Nanobody variants against a rattlesnake phospholipase A2

The target was acidic phospholipase A2 Cvv-E6a from Crotalus viridis viridis.

Target sequence: SLVQFETLIMKIAGRSGLLWYSAYGCYCGWGGHGLPQDATDRCCFVHDCCYGKATDCNPKTVSYTYSEENGEIVCGGDNPCGTQICECDKAAAICFRDNIPSYSNKYWLFLPKNCRGDPEPC

Starting nanobody, numbered sequentially rather than by an antibody scheme: QVQLQESGGGLVQAGGSLRLSCTTSGFTLDDYTLSWFRQAPGEEREFVGAIVGLIDRTYYADSVKGRFTISRDNAKNTFYLQMNSLKTEDTAVYYCAAFVSFIATSPPGPERAYWGQGTQVTVSS

The two are predicted to dock like this:
Amino acid sequence: SLVQFETLIMKIAGRSGLLWYSAYGCYCGWGGHGLPQDATDRCCFVHDCCYGKATDCNPKTVSYTYSEENGEIVCGGDNPCGTQICECDKAAAICFRDNIPSYSNKYWLFLPKNCRGDPEPC
Amino acid sequence: QVQLQESGGGLVQAGGSLRLSCTTSGFTLDDYTLSWFRQAPGEEREFVGAIVGLIDRTYYADSVKGRFTISRDNAKNTFYLQMNSLKTEDTAVYYCAAFVSFIATSPPGPERAYWGQGTQVTVSS
């Protein structure tokens, strides 16, 4: 679920996704169009694509199972679609962490009208 | 229609205090991340602080930690920035803003974030 996504962002990237990734660039948060603006925005583009591949559950609401082993999040449980969403969320949280050095406040609260161009295919 | 309006700006001596208010209409405060930004002439907009409504947690820029406090009053549809121990470098136009978090149940309107018009804060030495 998106609540679990916030938890994974906190655990892996060490910052609130609700604050920093709810309205960033063209793909972080609600909606999405145009070209991703930077590496962090591309994390969200890939995450949106990952959710789009899940057809057996609602990515925003499905509850999934994971464990923590040696500082790593390990997805897995009885729900294959839930595990698929967990992997999407884990990958995005790692991507956010790895791209914190290039995170730029000029893309935080970026206006959708400035999101131009044809997006890459998933 | 969503509206945000800052008030409480003005001229204050260094070391003084000032409280900004952001009066809101057209949304429920709990559903939003409520934020303060500032901008000095010729500079990029700078994050000051925020309160994430759903988890009721505050965040501050390093430059203001320990001096500024954000709070809200849901009954008045208002959130605040209490600024203490003001310095001349705090001089700026201060803006309030609100945006929908990714776990909210309703999408944002046609704009991603809503902004106030700004209020000038000038700290004299």

None of these binders was made or tested, and all structures and binding effects are predictions.

The first variant put valine in place of the binder's Ala50, which grazed target Leu19, and arginine in place of Ser101, whose backbone hydrogen-bonded to target Trp30. Predicted binding was weaker, so the starting design remained the baseline, the best design so far. Val50 settled against target Leu19 and Arg101 against Leu18, but the hydrogen bond disappeared, and binder Phe102 lost target Glu6 and Ile9. The added bulk may have displaced the CDR3 loop.

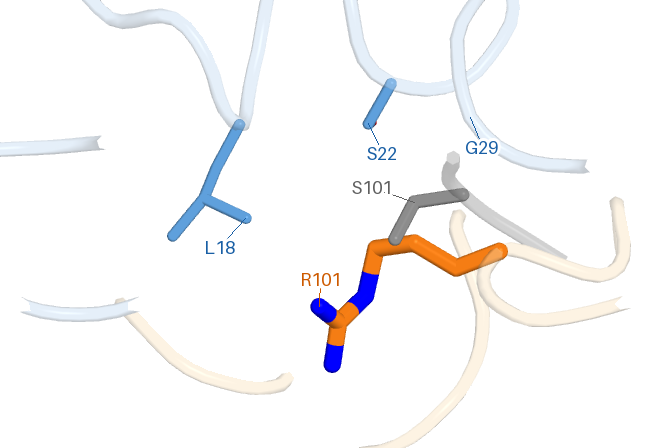
Arginine in place of Ser101 near target Leu18, Ser22 and Gly29, with the old binder overlaid on the new pose, the old side chain gray, the new one orange and target residues blue. These views use one predicted model apiece and draw its polar contacts as dashes; the text counts only contacts that most of the models share.

Next came two CDR3 substitutions, asparagine in place of Phe102 and serine in place of Thr105. Phe102 had covered target Leu2, Phe5, Glu6, Ile9, Gly17, Leu18 and Ser22, while Thr105 only brushed target Trp30. The modelled interface improved, and this became the baseline. Asn102 made only light contacts, but Ser105 hydrogen-bonded to target Asp48 through both side chain and backbone. Binder Ile103 now occupied much of the hydrophobic patch the phenylalanine had left, Leu54 reached target Leu2 and Val3, and Thr33 bonded to the backbone of target Leu18. The loop seems to have found a better seat, though neither substitution can be credited alone.

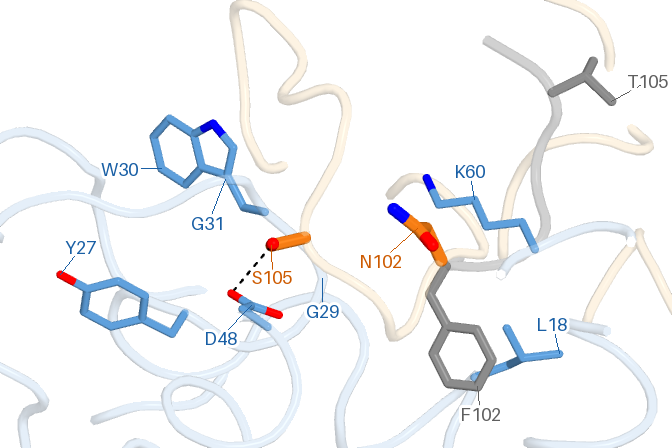
Asparagine in place of Phe102 and serine in place of Thr105, with target Leu18, Tyr27, Trp30, Asp48 and Lys60.

Aspartate was then tried in place of Ala104, which rested on target Tyr51, along with arginine in place of Ser105, the partner of target Asp48. The pair was computed to be unfavorable and was dropped. Those contacts vanished, leaving Asp104 just within reach of target Lys60 and Arg105 skimming target Trp30. Although arginine can pair with aspartate, this stretch probably suits small residues that let the backbone come close.

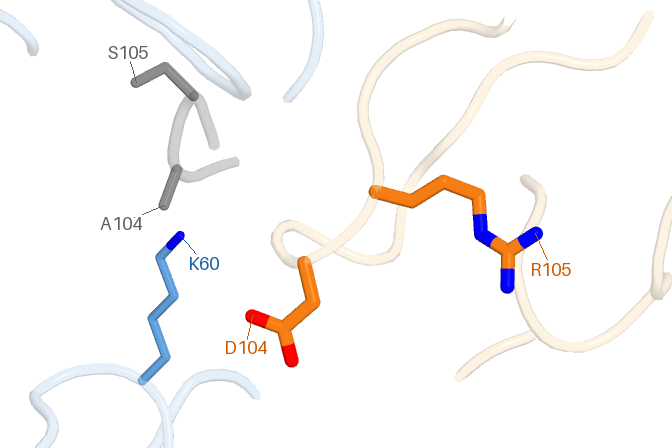
Aspartate in place of Ala104 and arginine in place of Ser105 near target Lys60, with the old binder overlaid on the new pose.

Another variant had methionine in place of Ser101, now lightly touching target Leu2 and Leu18, and isoleucine in place of the binder's Pro108, which lay against target Trp30. Predicted affinity was lower, and the baseline stood. Met101 contacted target Leu18, Ile108 sat on target Gly31 instead of Trp30, and binder Phe99 lost target Ala23. Proline rings stack well on tryptophan, so giving up that pairing may have contributed.

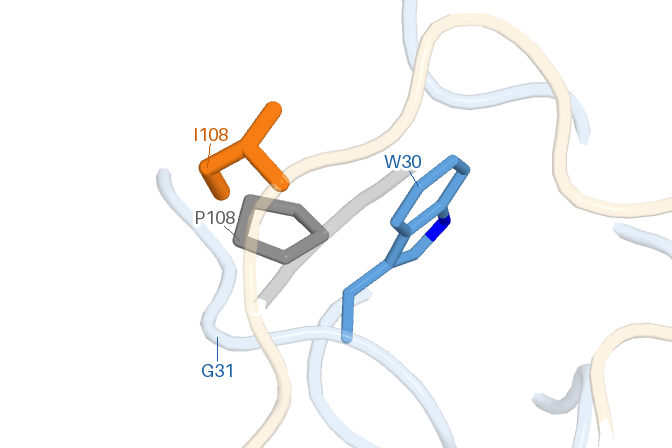
Isoleucine in place of Pro108, beside target Trp30 and Gly31.

Leucine in place of Ile103 was tried alone. This CDR3 isoleucine nestled among target Leu2, Phe5, Ile9, Gly17, Leu18 and Phe96, and shared a backbone hydrogen bond with target Gly29. Predicted binding was much weaker, so isoleucine stayed. Leucine held part of the patch and added target Glu6, but lost Leu2, Phe96 and the Gly29 bond. Binder Thr33 and Leu54 lost contacts too. Moving the branch by one carbon apparently changed how the loop sat, suggesting that shape matters here as well as hydrophobicity.

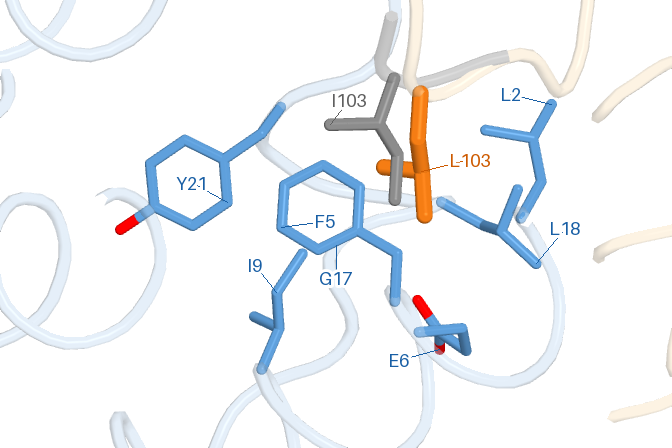
Leucine in place of Ile103, among target Leu2, Phe5, Glu6, Ile9, Gly17, Leu18 and Tyr21.

The next variant combined isoleucine in place of Thr33, the CDR1 residue bonded to the backbone of target Leu18, with lysine in place of Pro108, the neighbor of target Trp30. The modelled interface deteriorated sharply, and neither was kept. Ile33 only grazed target Leu18, Leu19 and Ser22, Lys108 found no stable partner, and binder Ile103 lost target Phe96. A flexible, charged chain may be a poor replacement for the ring on Trp30, though extra bulk at position 33 could also have mattered.

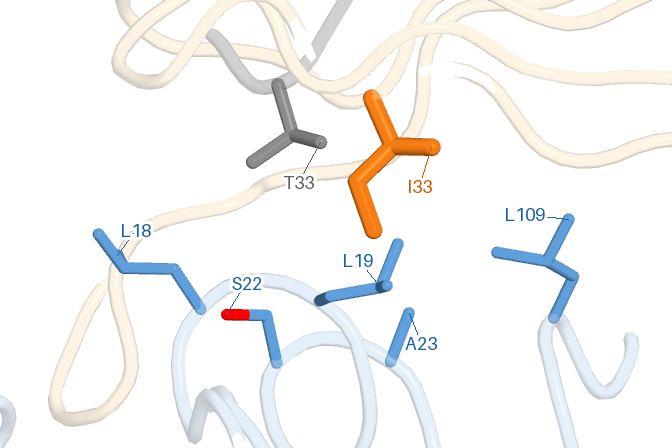
Isoleucine in place of Thr33, near target Leu18, Leu19, Ser22, Ala23 and Leu109.

Tryptophan in place of Val52, a CDR2 contact of target Leu18, came with methionine in place of the binder's Arg112. That CDR3 arginine lay along target Ala23, Trp30, Leu109 and Pro112 and hydrogen-bonded to the target backbone at Gly25, Cys28 and Phe110. Predicted affinity was far lower, leaving the baseline unchanged. The variant could not be placed reliably, so its contacts are unknown. Methionine cannot donate arginine's hydrogen bonds, and tryptophan may have been too large; either could be responsible.

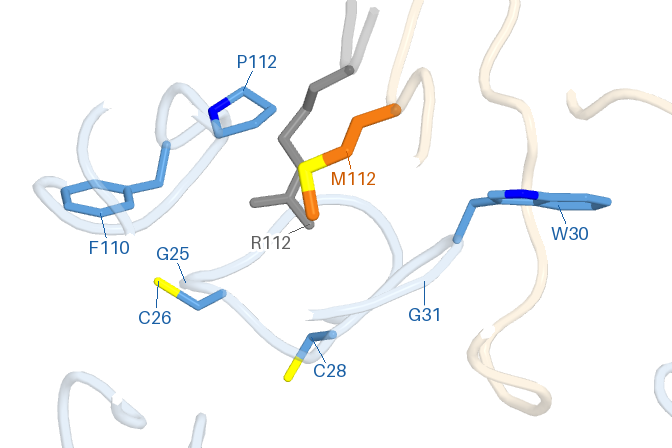
Methionine in place of Arg112, with target Gly25, Cys28, Trp30, Phe110 and Pro112.

Phenylalanine then went in place of Ala50, at the edge of target Leu19, and tyrosine in place of Asn102, which lightly touched target residues including Leu2, Ser22 and Gly29. This was computed to be strongly unfavorable and was set aside. Both rings found partners: Phe50 met target Leu18 and Leu19, while Tyr102 entered the patch around target Phe5 and bonded to Glu6. However, the binder shifted, breaking the Thr33 hydrogen bond and pulling Leu54 off target Leu2 and Val3. The local gains probably came at the expense of the overall fit.

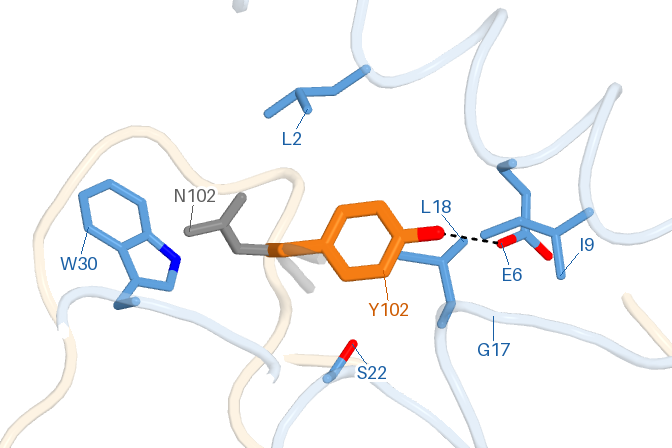
Tyrosine in place of Asn102, among target Leu2, Glu6, Ile9, Gly17, Leu18, Ser22 and Trp30.

A single substitution followed, valine in place of Ser101, which had only glancing contact with target Leu2 and Leu18. Predicted binding was weaker, and serine was retained. Valine pressed on target Leu18, but binder Phe99, Ile103 and Arg112 lost target Ala23, Phe96 and Leu109, respectively. As with arginine and methionine, a larger side chain here seemed to gain Leu18 while unsettling other parts of CDR3.

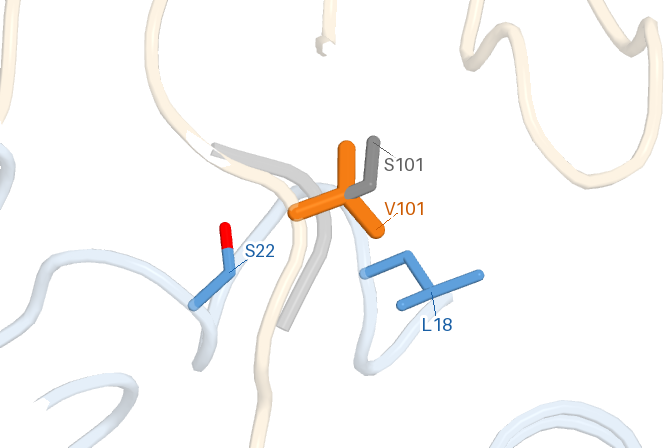
Valine in place of Ser101, beside target Leu18 and Ser22.

Alanine in place of Leu54 was paired with tyrosine in place of Ile103. Leu54, in CDR2, had covered target Leu2, Val3 and Leu18, while Ile103 filled the patch around target Phe5. The modelled interface deteriorated markedly, and the baseline held. Ala54 made no lasting contact, and Tyr103 kept only target Leu2. Alanine was probably too short to reach and tyrosine too large to fit, although their effects cannot be separated.

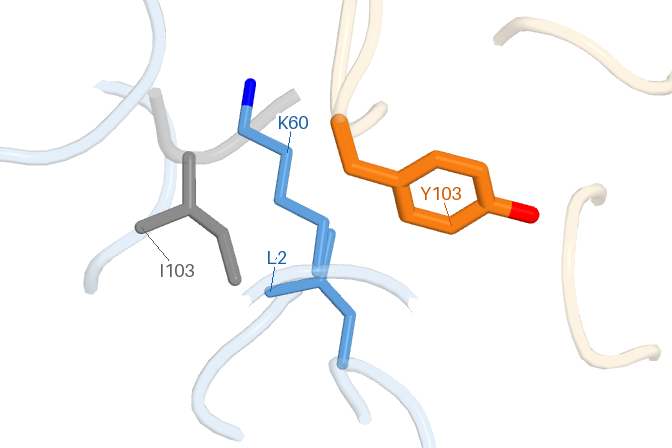
Tyrosine in place of Ile103 near target Leu2 and Lys60, with the old binder overlaid on the new pose.

Tryptophan was next put in place of Phe99, a CDR3 residue touching target Leu19, Ala23, Trp108 and Leu109. Predicted affinity was higher, making this the new baseline. Trp99 kept those neighbors and added packing and a hydrogen bond with target Ser22. The likely advantage is that tryptophan offers an aromatic face to the hydrophobic residues along with a ring NH, a donor that phenylalanine lacks.

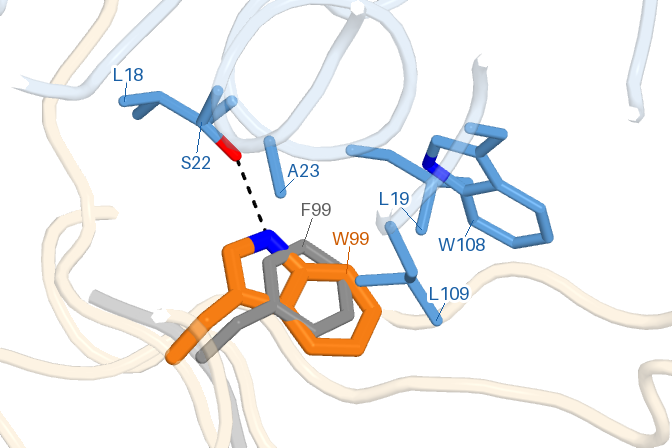
Tryptophan in place of Phe99, with target Leu19, Ser22, Ala23, Trp108 and Leu109.

Leucine in place of Tyr59, which lay on target Ser16 and Leu19, came together with tyrosine in place of Ala104, the neighbor of target Tyr51. Predicted binding was far weaker, and both were discarded. No dependable binding arrangement emerged, so contacts cannot explain the result. A large ring at position 104 may have crowded the loop, or the loss of the CDR2 tyrosine may have removed useful packing.

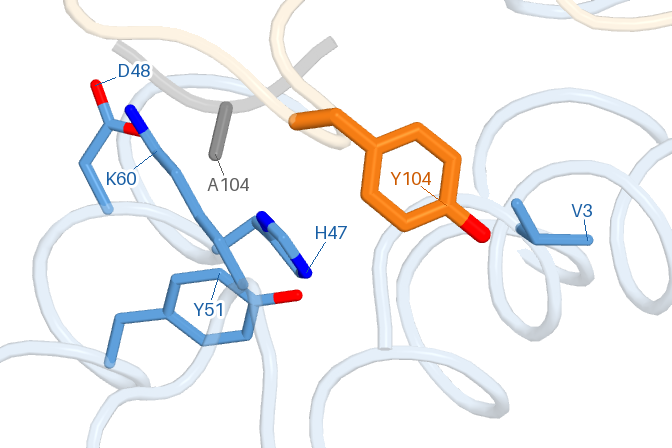
Tyrosine in place of Ala104 near target Val3, His47, Asp48, Tyr51 and Lys60, with the variant overlaid on the earlier design's pose.

Another pair put valine in place of Thr33, still bonded to the backbone of target Leu18, and histidine in place of Pro108, still against target Trp30. The combination was computed to be favorable and became the baseline. Val33 gave up the hydrogen bond and only brushed target Leu18, Leu19 and Ser22, while His108 stayed on target Trp30. Binder Ile55 and Ser105 gained target Leu18 and Gly31, respectively, though a few other CDR3 contacts were lost. These exchanges do not clearly explain the gain. Unlike the earlier isoleucine and lysine, however, this pair preserved the size at position 33 and a ring at 108, which may have helped.

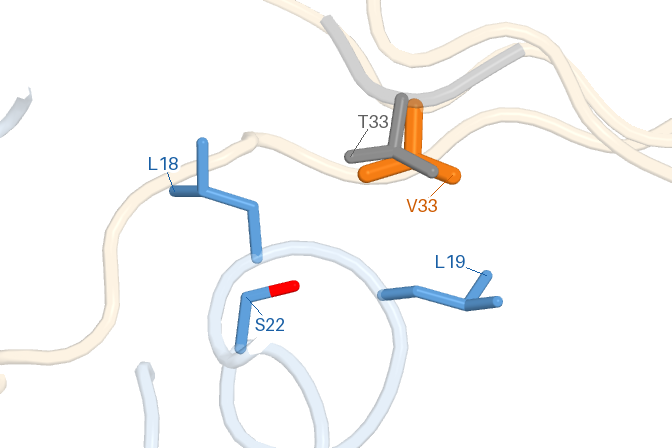
Valine in place of Thr33, near target Leu18, Leu19 and Ser22.

Tryptophan was then tried in place of Arg57, a CDR2 residue that just reached target Met10. Predicted affinity was much lower, so arginine remained. Trp57 only skimmed target Glu6 and Met10, and binder Leu54 and Ile55 both came off target Leu18. The bulky ring may have disturbed CDR2 while offering little in return.

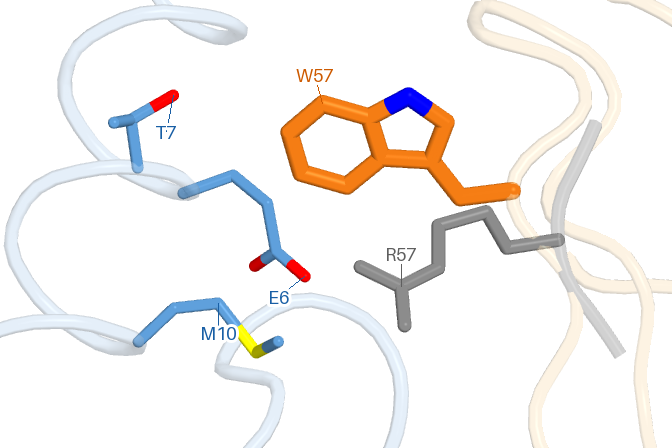
Tryptophan in place of Arg57, near target Glu6, Thr7 and Met10.

Valine in place of Asn102, with its scattered light contacts, was combined with leucine in place of Ile103, which now sat among target Phe5, Gly17, Leu18, Tyr21 and Phe96. The modelled interface deteriorated, and neither was carried forward. Val102 rested on target Gly29, while Leu103 picked up target Glu6 and Ile9 but lost Tyr21, Phe96 and the backbone bond to Gly29. Leucine had made the same contacts when tried alone, again suggesting that isoleucine fits this patch better.

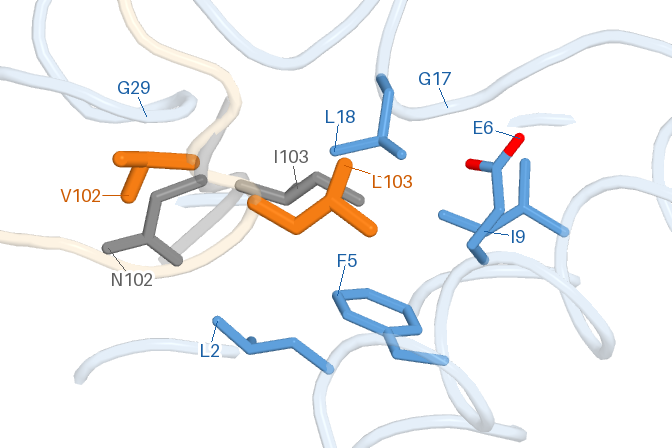
Valine in place of Asn102 and leucine in place of Ile103, with target Phe5, Glu6, Ile9, Leu18 and Gly29.

Arginine went in place of Ile55, a CDR2 residue lying against target Glu6 and Leu18. This was computed to be highly unfavorable, and the baseline stood. Despite the nearby glutamate, Arg55 found no consistent partner, and binder Leu54 lost target Leu2, Val3 and Leu18. A long, charged side chain probably loosened this mostly hydrophobic part of the interface.

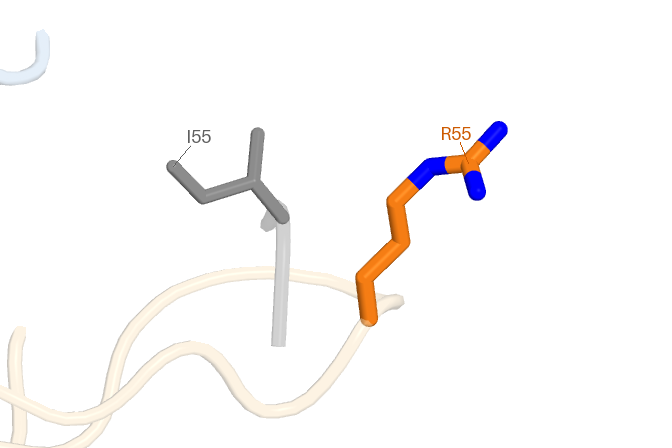
Arginine in place of Ile55, with the old binder overlaid on the new pose and no target residue near enough to be drawn.

The best design overall carried five substitutions, Val33, Trp99, Asn102, Ser105 and His108, and its predicted binding was much stronger than that of the starting nanobody.

Final sequence: QVQLQESGGGLVQAGGSLRLSCTTSGFTLDDYVLSWFRQAPGEEREFVGAIVGLIDRTYYADSVKGRFTISRDNAKNTFYLQMNSLKTEDTAVYYCAAWVSNIASSPHGPERAYWGQGTQVTVSS

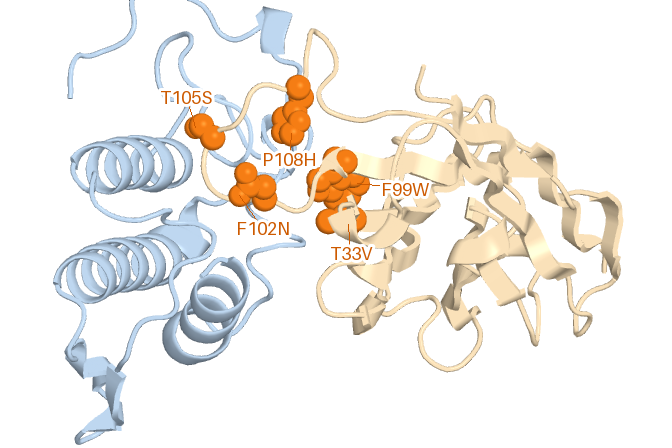
The whole final complex, with the target pale blue, the binder pale orange and the side chains that differ from the start as orange spheres.

Against this target, the predictions favor a closely seated CDR3. They prefer isoleucine at binder position 103, in the hydrophobic patch of target Phe5, Leu18 and Phe96, followed by small residues: alanine at 104 against target Tyr51 and serine at 105 bonding to target Asp48. Tryptophan at 99 combines aromatic packing with a hydrogen bond to target Ser22, a compact ring at 108 suits target Trp30, and arginine at 112 bonds to the target backbone. Outside CDR3, binder Val52, Leu54 and Ile55 provide aliphatic cover for target Leu18, Tyr59 rests on target Leu19, and the framework aromatics Phe37, Phe47 and Trp115 meet target Trp108 and Leu109.

The predictions disfavor anything tried that was larger than serine at binder position 101, leucine at 103, arginine at 55 and tryptophan at 57. Variants with large aromatic rings at 50, 52, 102, 103 or 104 also fared poorly, though those effects were never isolated. Throughout, they favor side chains that preserve the fit of both loops over ones that gain a local contact while dislodging their neighbors.